Substitutions in an antibody Fv against a DUF4326 domain-containing protein

The target is a DUF4326 domain-containing protein, or one domain of it: MSERVQLRRARGWRKPEHTIIVSRPSRWGNPYPVRVYGRNQALRLYAEHLRQHPHVCSAIREELAGRNLACWCRLDEPCHADLLLCVARGIPLDALLDKPGEDEV

The starting Fv, numbered sequentially along each chain: VH: EVQLVQSGAEVKKPGESLKISCKGSGYTFTQYVLGWVRQMPGKGLEWMGIIDPEWGASRYSPSFQGQVTISADKSITTAYLQWSSLKASDTAMYYCAREDYADWIVYWGQGTLVTVSS VL: DIVMTQTPLSSPVTLGQPASISCRSSQSLQGSNDRNYLSWLQQRPGQPPRLLIYDASIRFSGVPDRFSGSGAGTDFTLKISRVEAEDVGVYYCMQTYGYPVTFGGGTKVEIK

The predicted pose of the binder on its target:
């Protein structure tokens, strides 16, 4: 099953097979930088963007389905890669948007 | 090659307005946030705030909130730092800086010296 | 804000001798998977800052290997194994773990 992978800078670490980097500056990067918007708001904005742009969702399903998605975010916190995985699997985005309040950056 | 080129030095009087610029080239301007850093004469570095050039959203460090305006014009790949009413304490070197590759800051402009004196 | 405390404030050094600069943060800068969100900058006289070390210990491209970074969590060190004349300037630690970005107060390295 496809999953999130955390990118590391540690000596000897290599990206796993069948893994696509989805952090900026990749075309799959979050268009709403967490440092500017905060984590929860960035995710809400991106989720709304995806809902309004079915063409983007179609590209995600075509190119990211069955792939692991790598970014710098900690695996224990929500990330735009979770939204990409949900779209690729056809799973609703709403569960990832239920944590309001001030965000980490 | 990534370059950040800032506008030239400014000599101003207290109460005047000022807008200085930082033009990015060699990369897709809207894909990276830009920040502004102040360095008062003989002092260290202070982060002022950042901007998302795609949508114009900015986030200020608390001590600079309400003191300056950070903006961008993506059609000319340029970010701005603006004061509506300069103070003598605004005399400083101002740098723009771009994040690169997951939260590290690699690219710095050459600096803009702003001198505010009566 | 994350407070960055840098020592010493000034480090006069004889050419060819080592220099060591300490940086302490008010909270851990360590994320998962060995990332420490700490960078070291060099500012030569009259120049903008330039990146020397990122992720606490990784030299940026083109930085001489006499520069090394170490540490984790809240305590970090920059070492220059053999100071050269071109190393004169002010060195800053910088954290990008939290918002806003914050810097140490700087350490002036000069030749005595």
């Amino acid at each position: 099953m496809s999953e999130r992978v955390q990118l590391r800078r540690a000596r000897g670490w290599r990206k796993p097979e069948h893994t696509i980097i989805v952090s900026r500056p990749s075309r799959w990067g979050n268009p709403y930088p967490v440092r500017v918007y905060g984590r929860n708001q960035a995710l809400r904005l991106y989720a709304e963007h995806l809902r309004q742009h079915p063409h983007v969702c179609s590209a995600i399903r075509e190119e990211l389905a069955g792939r692991n998605l790598a970014c710098w975010c900690r695996l224990d916190e929500p990330c735009h890669a979770d939204l990409l995985l949900c779209v690729a699997r056809g799973i609703p985005l709403d569960a990832l948007l239920d944590k309001p309040g001030e965000d980490e950056v | 090659e990534v370059q950040l080129v800032q506008s030239g030095a400014e000599v101003k009087k207290p109460g005047e307005s000022l807008k200085i610029s930082c033009k990015g080239s060699g990369y897709t301007f809207t894909q990276y946030v830009l920040g502004w850093v102040r360095q008062m004469p003989g002092k260290g570095l202070e982060w002022m705030g950042i901007i998302d050039p795609e949508w114009g959203a900015s986030r200020y460090s608390p001590s600079f909130q309400g003191q300056v305006t950070i903006s961008a014009d993506k059609s000319i790949t340029t970010a701005y730092l603006q004061w509506s009413s300069l103070k003598a304490s605004d005399t400083a070197m101002y740098y723009c800086a771009r994040e690169d590759y997951a939260d590290w800051i690699v690219y710095w402009g050459q600096g803009t010296l702003v001198t505010v004196s009566s | 804000d994350i407070v960055m405390t840098q020592t010493p404030l000034s480090s006069p050094v004889t050419l060819g001798q080592p220099a060591s600069i300490s940086c302490r943060s008010s909270q851990s800068l360590q994320g998962s998977n060995d990332r420490n969100y700490l960078s070291w900058l060099q500012q030569r006289p009259g120049q903008p800052p330039r990146l020397l070390i990122y992720d606490a210990s990784i030299r940026f491209s083109g930085v001489p290997d006499r520069f090394s970074g170490s540490g984790a969590g809240t305590d970090f060190t920059l070492k220059i194994s053999r100071v050269e004349a071109e190393d004169v300037g002010v060195y800053y630690c910088m954290q990008t773990y939290g918002y806003p970005v914050t810097f140490g107060g700087g350490t002036k390295v000069e030749i005595k």

All structures and binding outcomes here are computed predictions, not measurements.

Problem 1. Heavy-chain W55, in CDR-H2, rests against target Y32. Is W55H predicted to enhance binding?

Solution. Yes, it greatly enhances predicted binding, and the variant becomes the baseline for the next comparison. H55 still lies against target Y32 and now also hydrogen bonds to it, while heavy-chain E99 stops packing against target R35. The smaller, more polar ring probably suits this spot because it supplies both a flat surface and a well-placed hydrogen-bonding nitrogen.

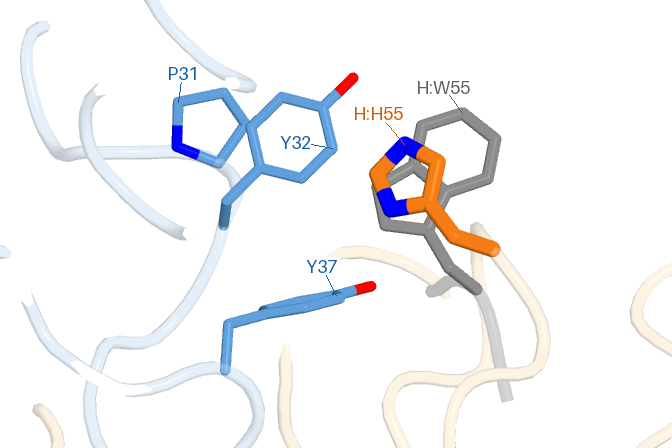
Heavy-chain W55H, with the old side chain in gray, the new one in orange, and target P31, Y32 and Y37 in blue. The close-ups each come from a single predicted structure, whose polar contacts are dashed; the discussion ignores those that don't recur across predictions.

Problem 2. Light-chain D34, in CDR-L1, forms a salt bridge with target R8 and touches target R9 and A10. Is D34G a gain or a loss for predicted binding?

Solution. Seemingly a loss, so D34 stays. Glycine only grazes target R8. The likely cost is the removal of a negative charge beside two arginines, along with the side chain's packing.

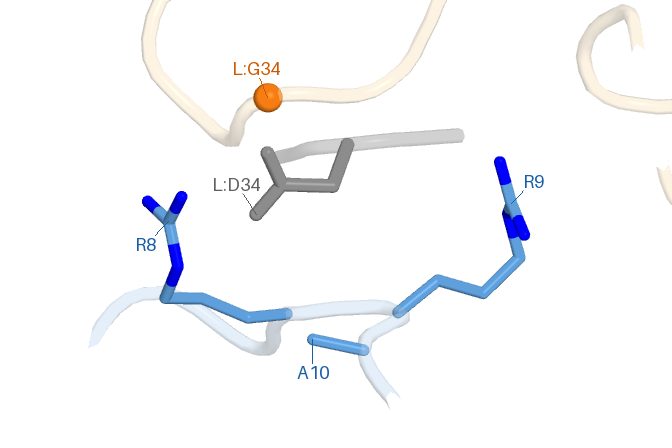
Light-chain D34G beside target R8, R9 and A10.

Problem 3. Heavy-chain R59, in CDR-H2, hydrogen bonds to the backbone of target R35 and leans on target V36. Light-chain G98, in CDR-L3, bonds to target R35 through its own backbone. In the model, do R59I and G98Y together tighten or loosen the complex?

Solution. They loosen the modelled complex greatly, and neither is kept. I59 retains only the packing against target V36, and Y98 finds no lasting contact. Losing both hydrogen bonds to target R35 plausibly explains the drop, though the trial cannot divide the blame.

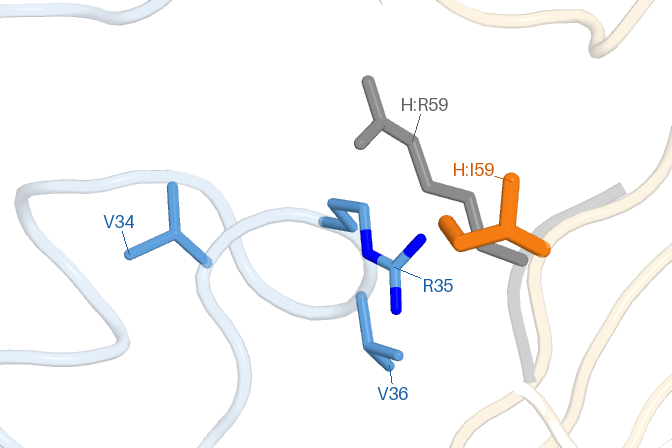
Heavy-chain R59I beside target V34, R35 and V36.

Problem 4. Light-chain Y99, in CDR-L3, lies against target R35. Does Y99L enhance computed binding?

Solution. Yes, it enhances computed binding and joins the baseline. Leucine lies against the same arginine, so the contacts do not explain the gain. A smaller aliphatic group may simply fit better along the arginine's hydrocarbon stem.

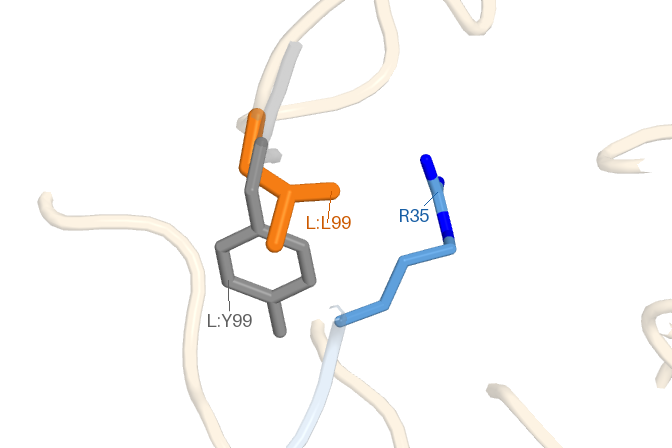
Light-chain Y99L beside target R35.

Problem 5. Heavy-chain A57, in CDR-H2, touches target Y37. Light-chain N33, in CDR-L1, sits against target Q6 and W72 and makes hydrogen bonds with the target backbone at R9 and W72. Is A57W with N33E a predicted gain or loss?

Solution. Seemingly a large loss, and the baseline stands. The model cannot place this variant reliably, so there are no new contacts to interpret. Tryptophan might crowd target Y37, or glutamate might disrupt the asparagine's bonds, but neither effect is isolated.

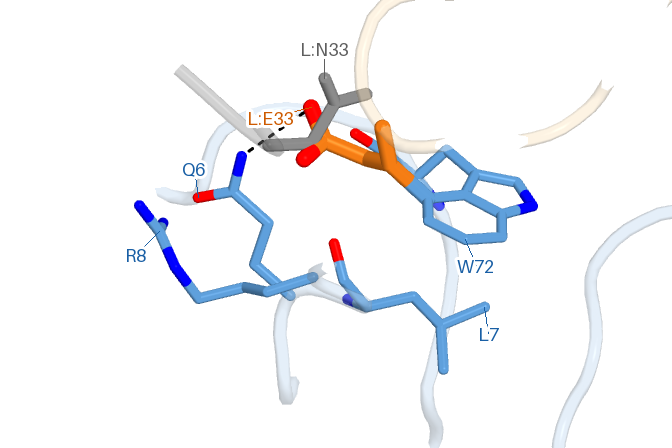
Light-chain N33E with target Q6, L7, R8 and W72.

Problem 6. Light-chain N33 lies against target Q6 and W72 and bonds to the target backbone, while light-chain D34 pairs with target R8. Do N33W and D34Q tighten or loosen the modelled complex?

Solution. They loosen it sharply in the model and are dropped. W33 meets target Q6, R8 and L75 without the former hydrogen bonds, and Q34 has no stable partner. Light-chain S32 trades its bonds to target Q6 and R8 for one to the backbone of target L75. Added packing here and elsewhere apparently cannot replace the polar network that the pair disturbs.

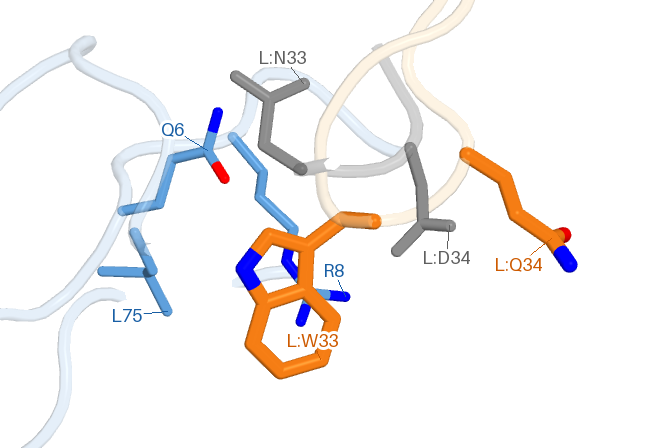
Light-chain N33W and D34Q with target Q6, R8 and L75, the old binder laid onto the new pose.

Problem 7. Heavy-chain V33, in CDR-H1, nestles against target P33 and V36. Is V33L expected to enhance binding?

Solution. No, it reduces predicted binding, so valine stays. Leucine touches the same two residues, leaving no obvious cause in the contacts. This nonpolar patch may have room for compact valine but fit a longer side chain awkwardly.

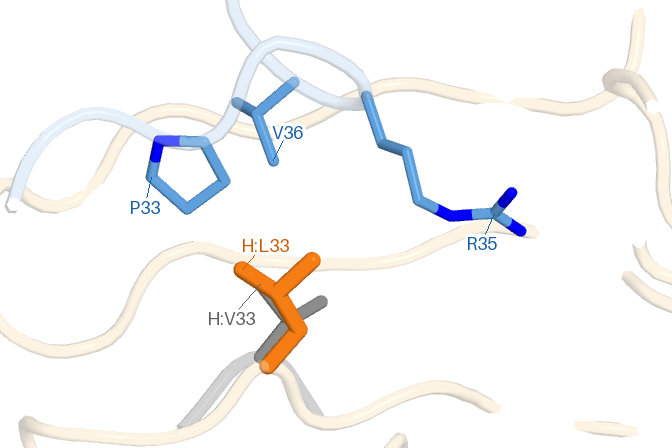
Heavy-chain V33L beside target P33, R35 and V36.

Problem 8. Light-chain S32, in CDR-L1, hydrogen bonds to target Q6 and, through its backbone, to target R8. Is S32D a gain or a loss for modelled binding?

Solution. Seemingly neither, and the baseline keeps serine. Aspartate preserves both bonds and reaches target R74, while light-chain L99 picks up target V105. Either small polar residue appears adequate, and the added charge forms no salt bridge.

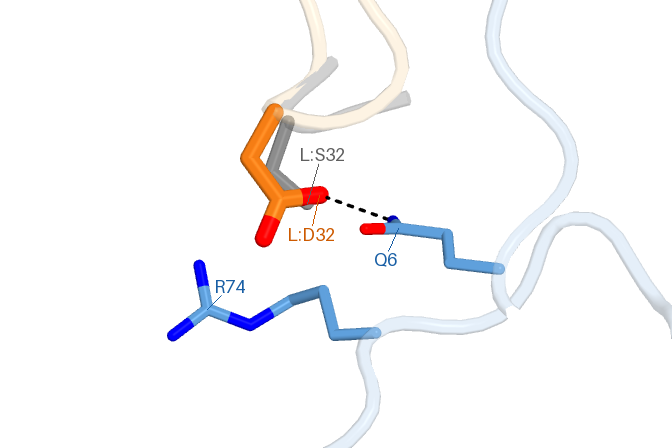
Light-chain S32D beside target Q6 and R74.

Problem 9. Heavy-chain A57 touches target Y37, while light-chain G31, in CDR-L1, has no consistent contact. In the model, do A57G and G31D tighten or loosen the complex?

Solution. They tighten the modelled complex, and both enter the baseline. The G57 backbone hydrogen bonds to target Y37, and D31 bonds to target Q6 and rests on target R74. In CDR-H3, heavy-chain A102 and W104 now meet target W72, with W104 also reaching target R9. Light-chain S32 gives up its bonds to target Q6 and R8, and light-chain N33 its bond to target R9. Glycine may allow a closer approach, and aspartate may suit the basic surroundings, but neither can be credited alone.

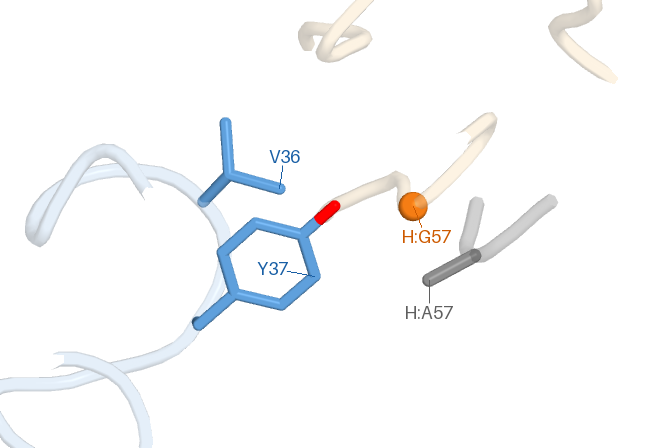
Heavy-chain A57G beside target V36 and Y37.

Problem 10. Light-chain I58, in CDR-L2, brushes target R9 and A10. Light-chain Y97, in CDR-L3, lies against target R74 and makes a backbone hydrogen bond to it. Do I58F and Y97R enhance predicted binding?

Solution. No, they reduce predicted binding and are set aside. F58 settles against target R9, but R97 brings a positive charge close to target R74. Light-chain Y37 loses its hydrogen bond to that arginine, and heavy-chain W104 leaves target W72. Charge repulsion is a plausible cause, although I58F may contribute.

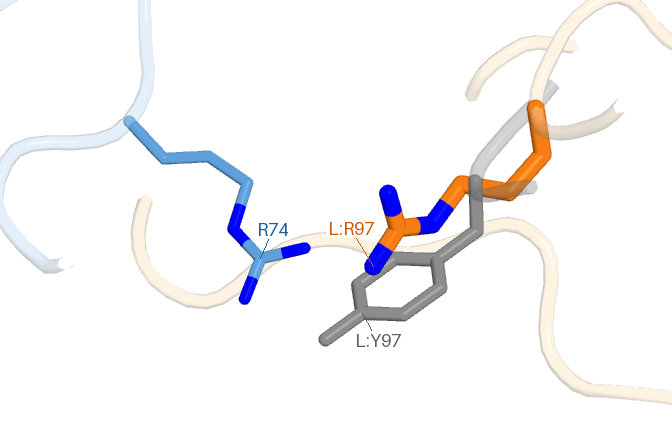
Light-chain Y97R beside target R74.

Problem 11. Heavy-chain D52, in CDR-H2, contacts target P33, V36 and Y37 and hydrogen bonds to the tyrosine. Would you call D52F a predicted gain or loss?

Solution. Seemingly a loss, so D52 remains. Phenylalanine touches target R24, P33 and V36 but loses target Y37. Contacts shift elsewhere too, with heavy-chain H55 leaving target P31 and heavy-chain Y101 replacing W104 at target W72. The ring cannot make aspartate's hydrogen bond, and its bulk probably nudges the binder out of position.

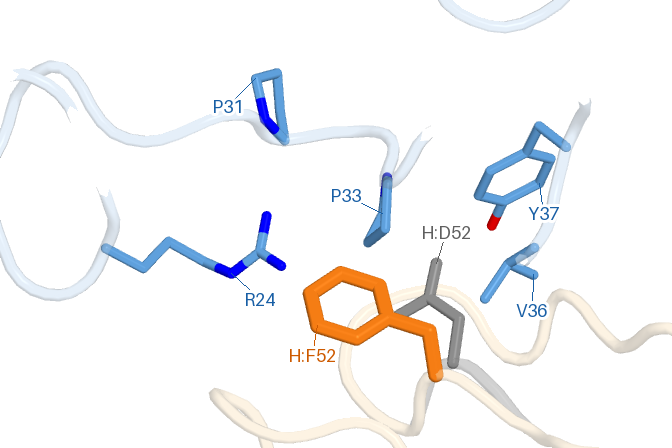
Heavy-chain D52F among target R24, P31, P33, V36 and Y37.

Problem 12. Heavy-chain D103, in CDR-H3, lies against target R35 and forms a salt bridge with it. Light-chain R35, in CDR-L1, only skims target Q6, R8 and W72. Do heavy-chain D103I and light-chain R35Y tighten or loosen the computed complex?

Solution. They loosen the computed complex greatly, and the baseline holds. I103 touches target R9 instead, with no salt bridge, and Y35 skims target Q6 and R8. Heavy-chain W104 loses target W72, and light-chain Y37 loses its bond to target R74. Replacing an acid with a hydrocarbon among arginines is probably costly, but this trial alone cannot separate the substitutions.

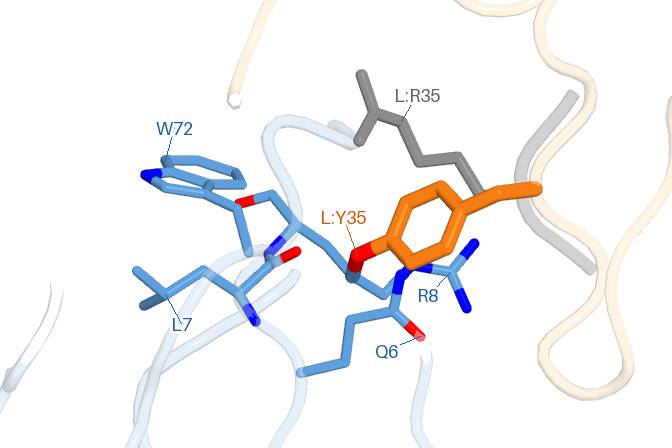
Light-chain R35Y in the double variant, with target Q6, L7, R8 and W72.

Problem 13. Light-chain R35 makes only glancing contact with target Q6, R8 and W72. Does R35Y by itself enhance predicted binding?

Solution. No, it reduces predicted binding, and arginine stays. Tyrosine hardly reaches target Q6 and R8, so its own contacts explain little. The effect may be indirect, since heavy-chain D103 stops packing against target R35 and heavy-chain Y101 replaces W104 at target W72. The loss is smaller than in trial 12, suggesting that D103I adds harm of its own there.

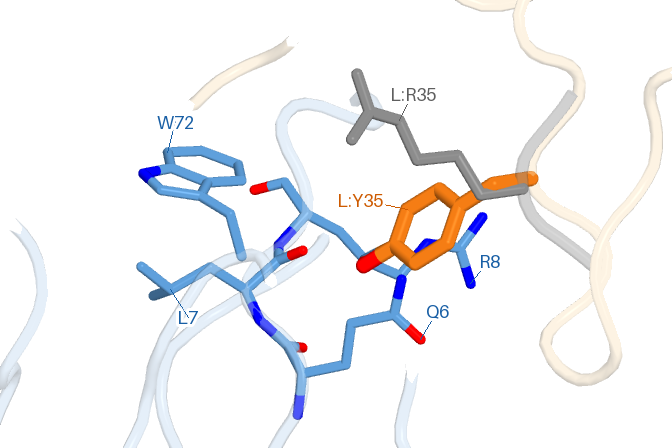
Light-chain R35Y alone, with target Q6, L7, R8 and W72.

Problem 14. Heavy-chain Q31, in CDR-H1, makes a backbone hydrogen bond to target R24 and touches target P25. Is Q31M a gain or a loss for computed binding?

Solution. Seemingly a wash, so glutamine is retained. Methionine keeps the contact with target P25, but the hydrogen bond disappears. That bond may contribute little, or nonpolar packing against proline may offset its loss.

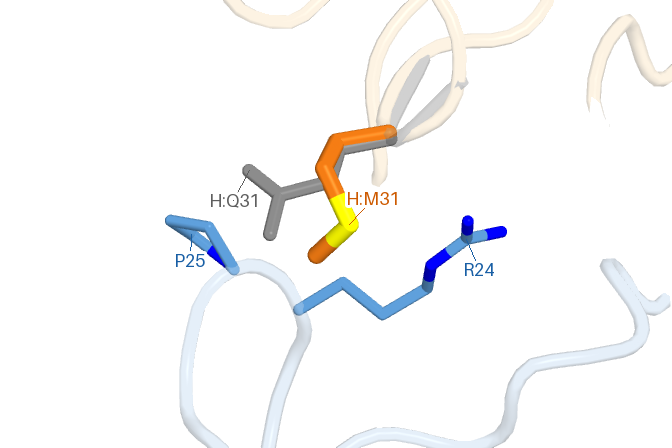
Heavy-chain Q31M beside target R24 and P25.

Problem 15. Heavy-chain D103 meets target R35 through packing and a salt bridge. In the model, does D103E tighten or loosen the complex?

Solution. Neither; modelled binding is about the same, and D103 stays. Glutamate still lies against target R35 but forms its salt bridge with target R74. Taken with D103I, this suggests that a negative charge here matters more than which arginine it pairs with.

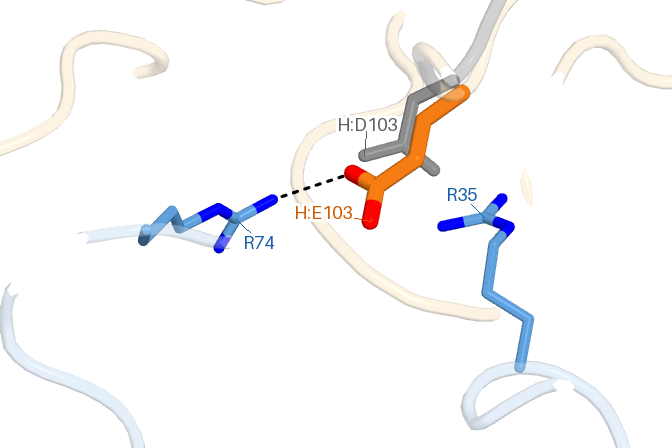
Heavy-chain D103E beside target R35 and R74.

Problem 16. Heavy-chain Y32, in CDR-H1, just brushes target R24 and P25. Is Y32S predicted to enhance binding?

Solution. No, predicted binding is essentially unaltered, and the baseline keeps tyrosine. Serine grazes only target R24, so the ring seems to add little. Heavy-chain D103 also loses its salt bridge to target R35, again suggesting that this particular pairing is dispensable.

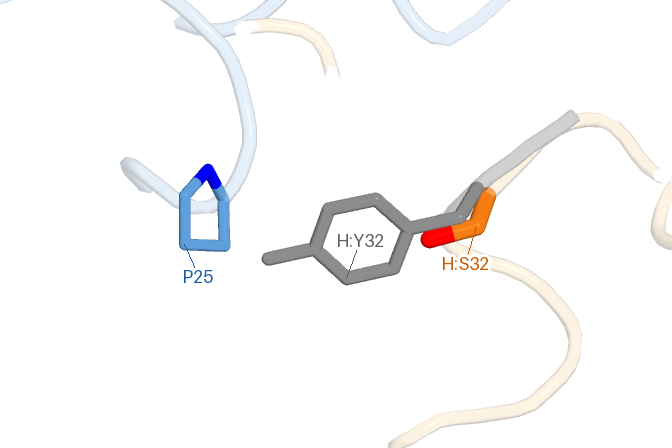
Heavy-chain Y32S beside target P25.

The best design of the series carries heavy-chain W55H and A57G with light-chain G31D and Y99L. It is predicted to bind far better than the start, and its interface is modelled with confidence.

Its sequence is: VH: EVQLVQSGAEVKKPGESLKISCKGSGYTFTQYVLGWVRQMPGKGLEWMGIIDPEHGGSRYSPSFQGQVTISADKSITTAYLQWSSLKASDTAMYYCAREDYADWIVYWGQGTLVTVSS VL: DIVMTQTPLSSPVTLGQPASISCRSSQSLQDSNDRNYLSWLQQRPGQPPRLLIYDASIRFSGVPDRFSGSGAGTDFTLKISRVEAEDVGVYYCMQTYGLPVTFGGGTKVEIK

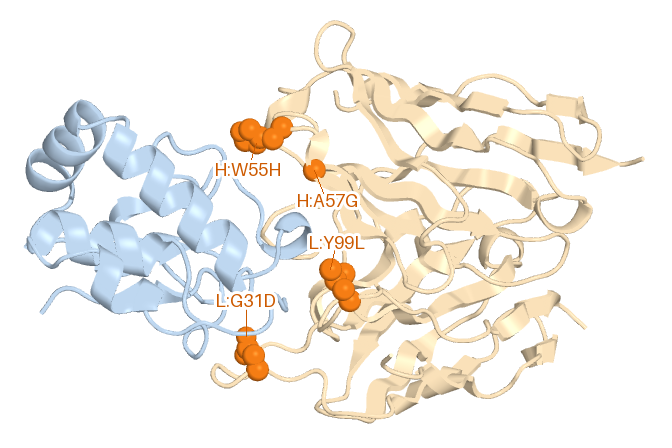
The whole final complex, with the target in pale blue, the binder in pale orange, and side chains that differ from the start as orange spheres.

Along target P31 to Y37, the predictions favor modestly sized side chains and well-placed hydrogen bonds. Heavy-chain H55, a small polar ring against target P31 and Y32, brings the clearest gain. Heavy-chain V33 and I50 and light-chain L99 supply aliphatic packing around target P33, R35 and V36. Heavy-chain D52 and the G57 backbone bond to target Y37, and heavy-chain R59 bonds to the target backbone.

Around the target's arginines, the predictions favor acidic and polar partners: heavy-chain E99 and either acid at heavy-chain 103 near target R35, and light-chain D31 and N33 at the patch formed by target Q6, R8 and R74. Light-chain Y37 and Y97 hold target R74, while heavy-chain W104 covers target R9 and W72. Light-chain D34 and R35 are preferred to the replacements tried, although neither is a firm contact in the final model. Heavy-chain G57 and light-chain D31 are supported only as a pair.

The predictions disfavor extra bulk at heavy-chain 33 and 52 and the removal of acids near arginines. Paired substitutions also argue, less conclusively, against a positive charge beside target R74 and against giving up the hydrogen bonds of light-chain N33 or heavy-chain R59. Heavy-chain 31 and 32 and light-chain 32 tolerate the substitutions tried, with no predicted benefit.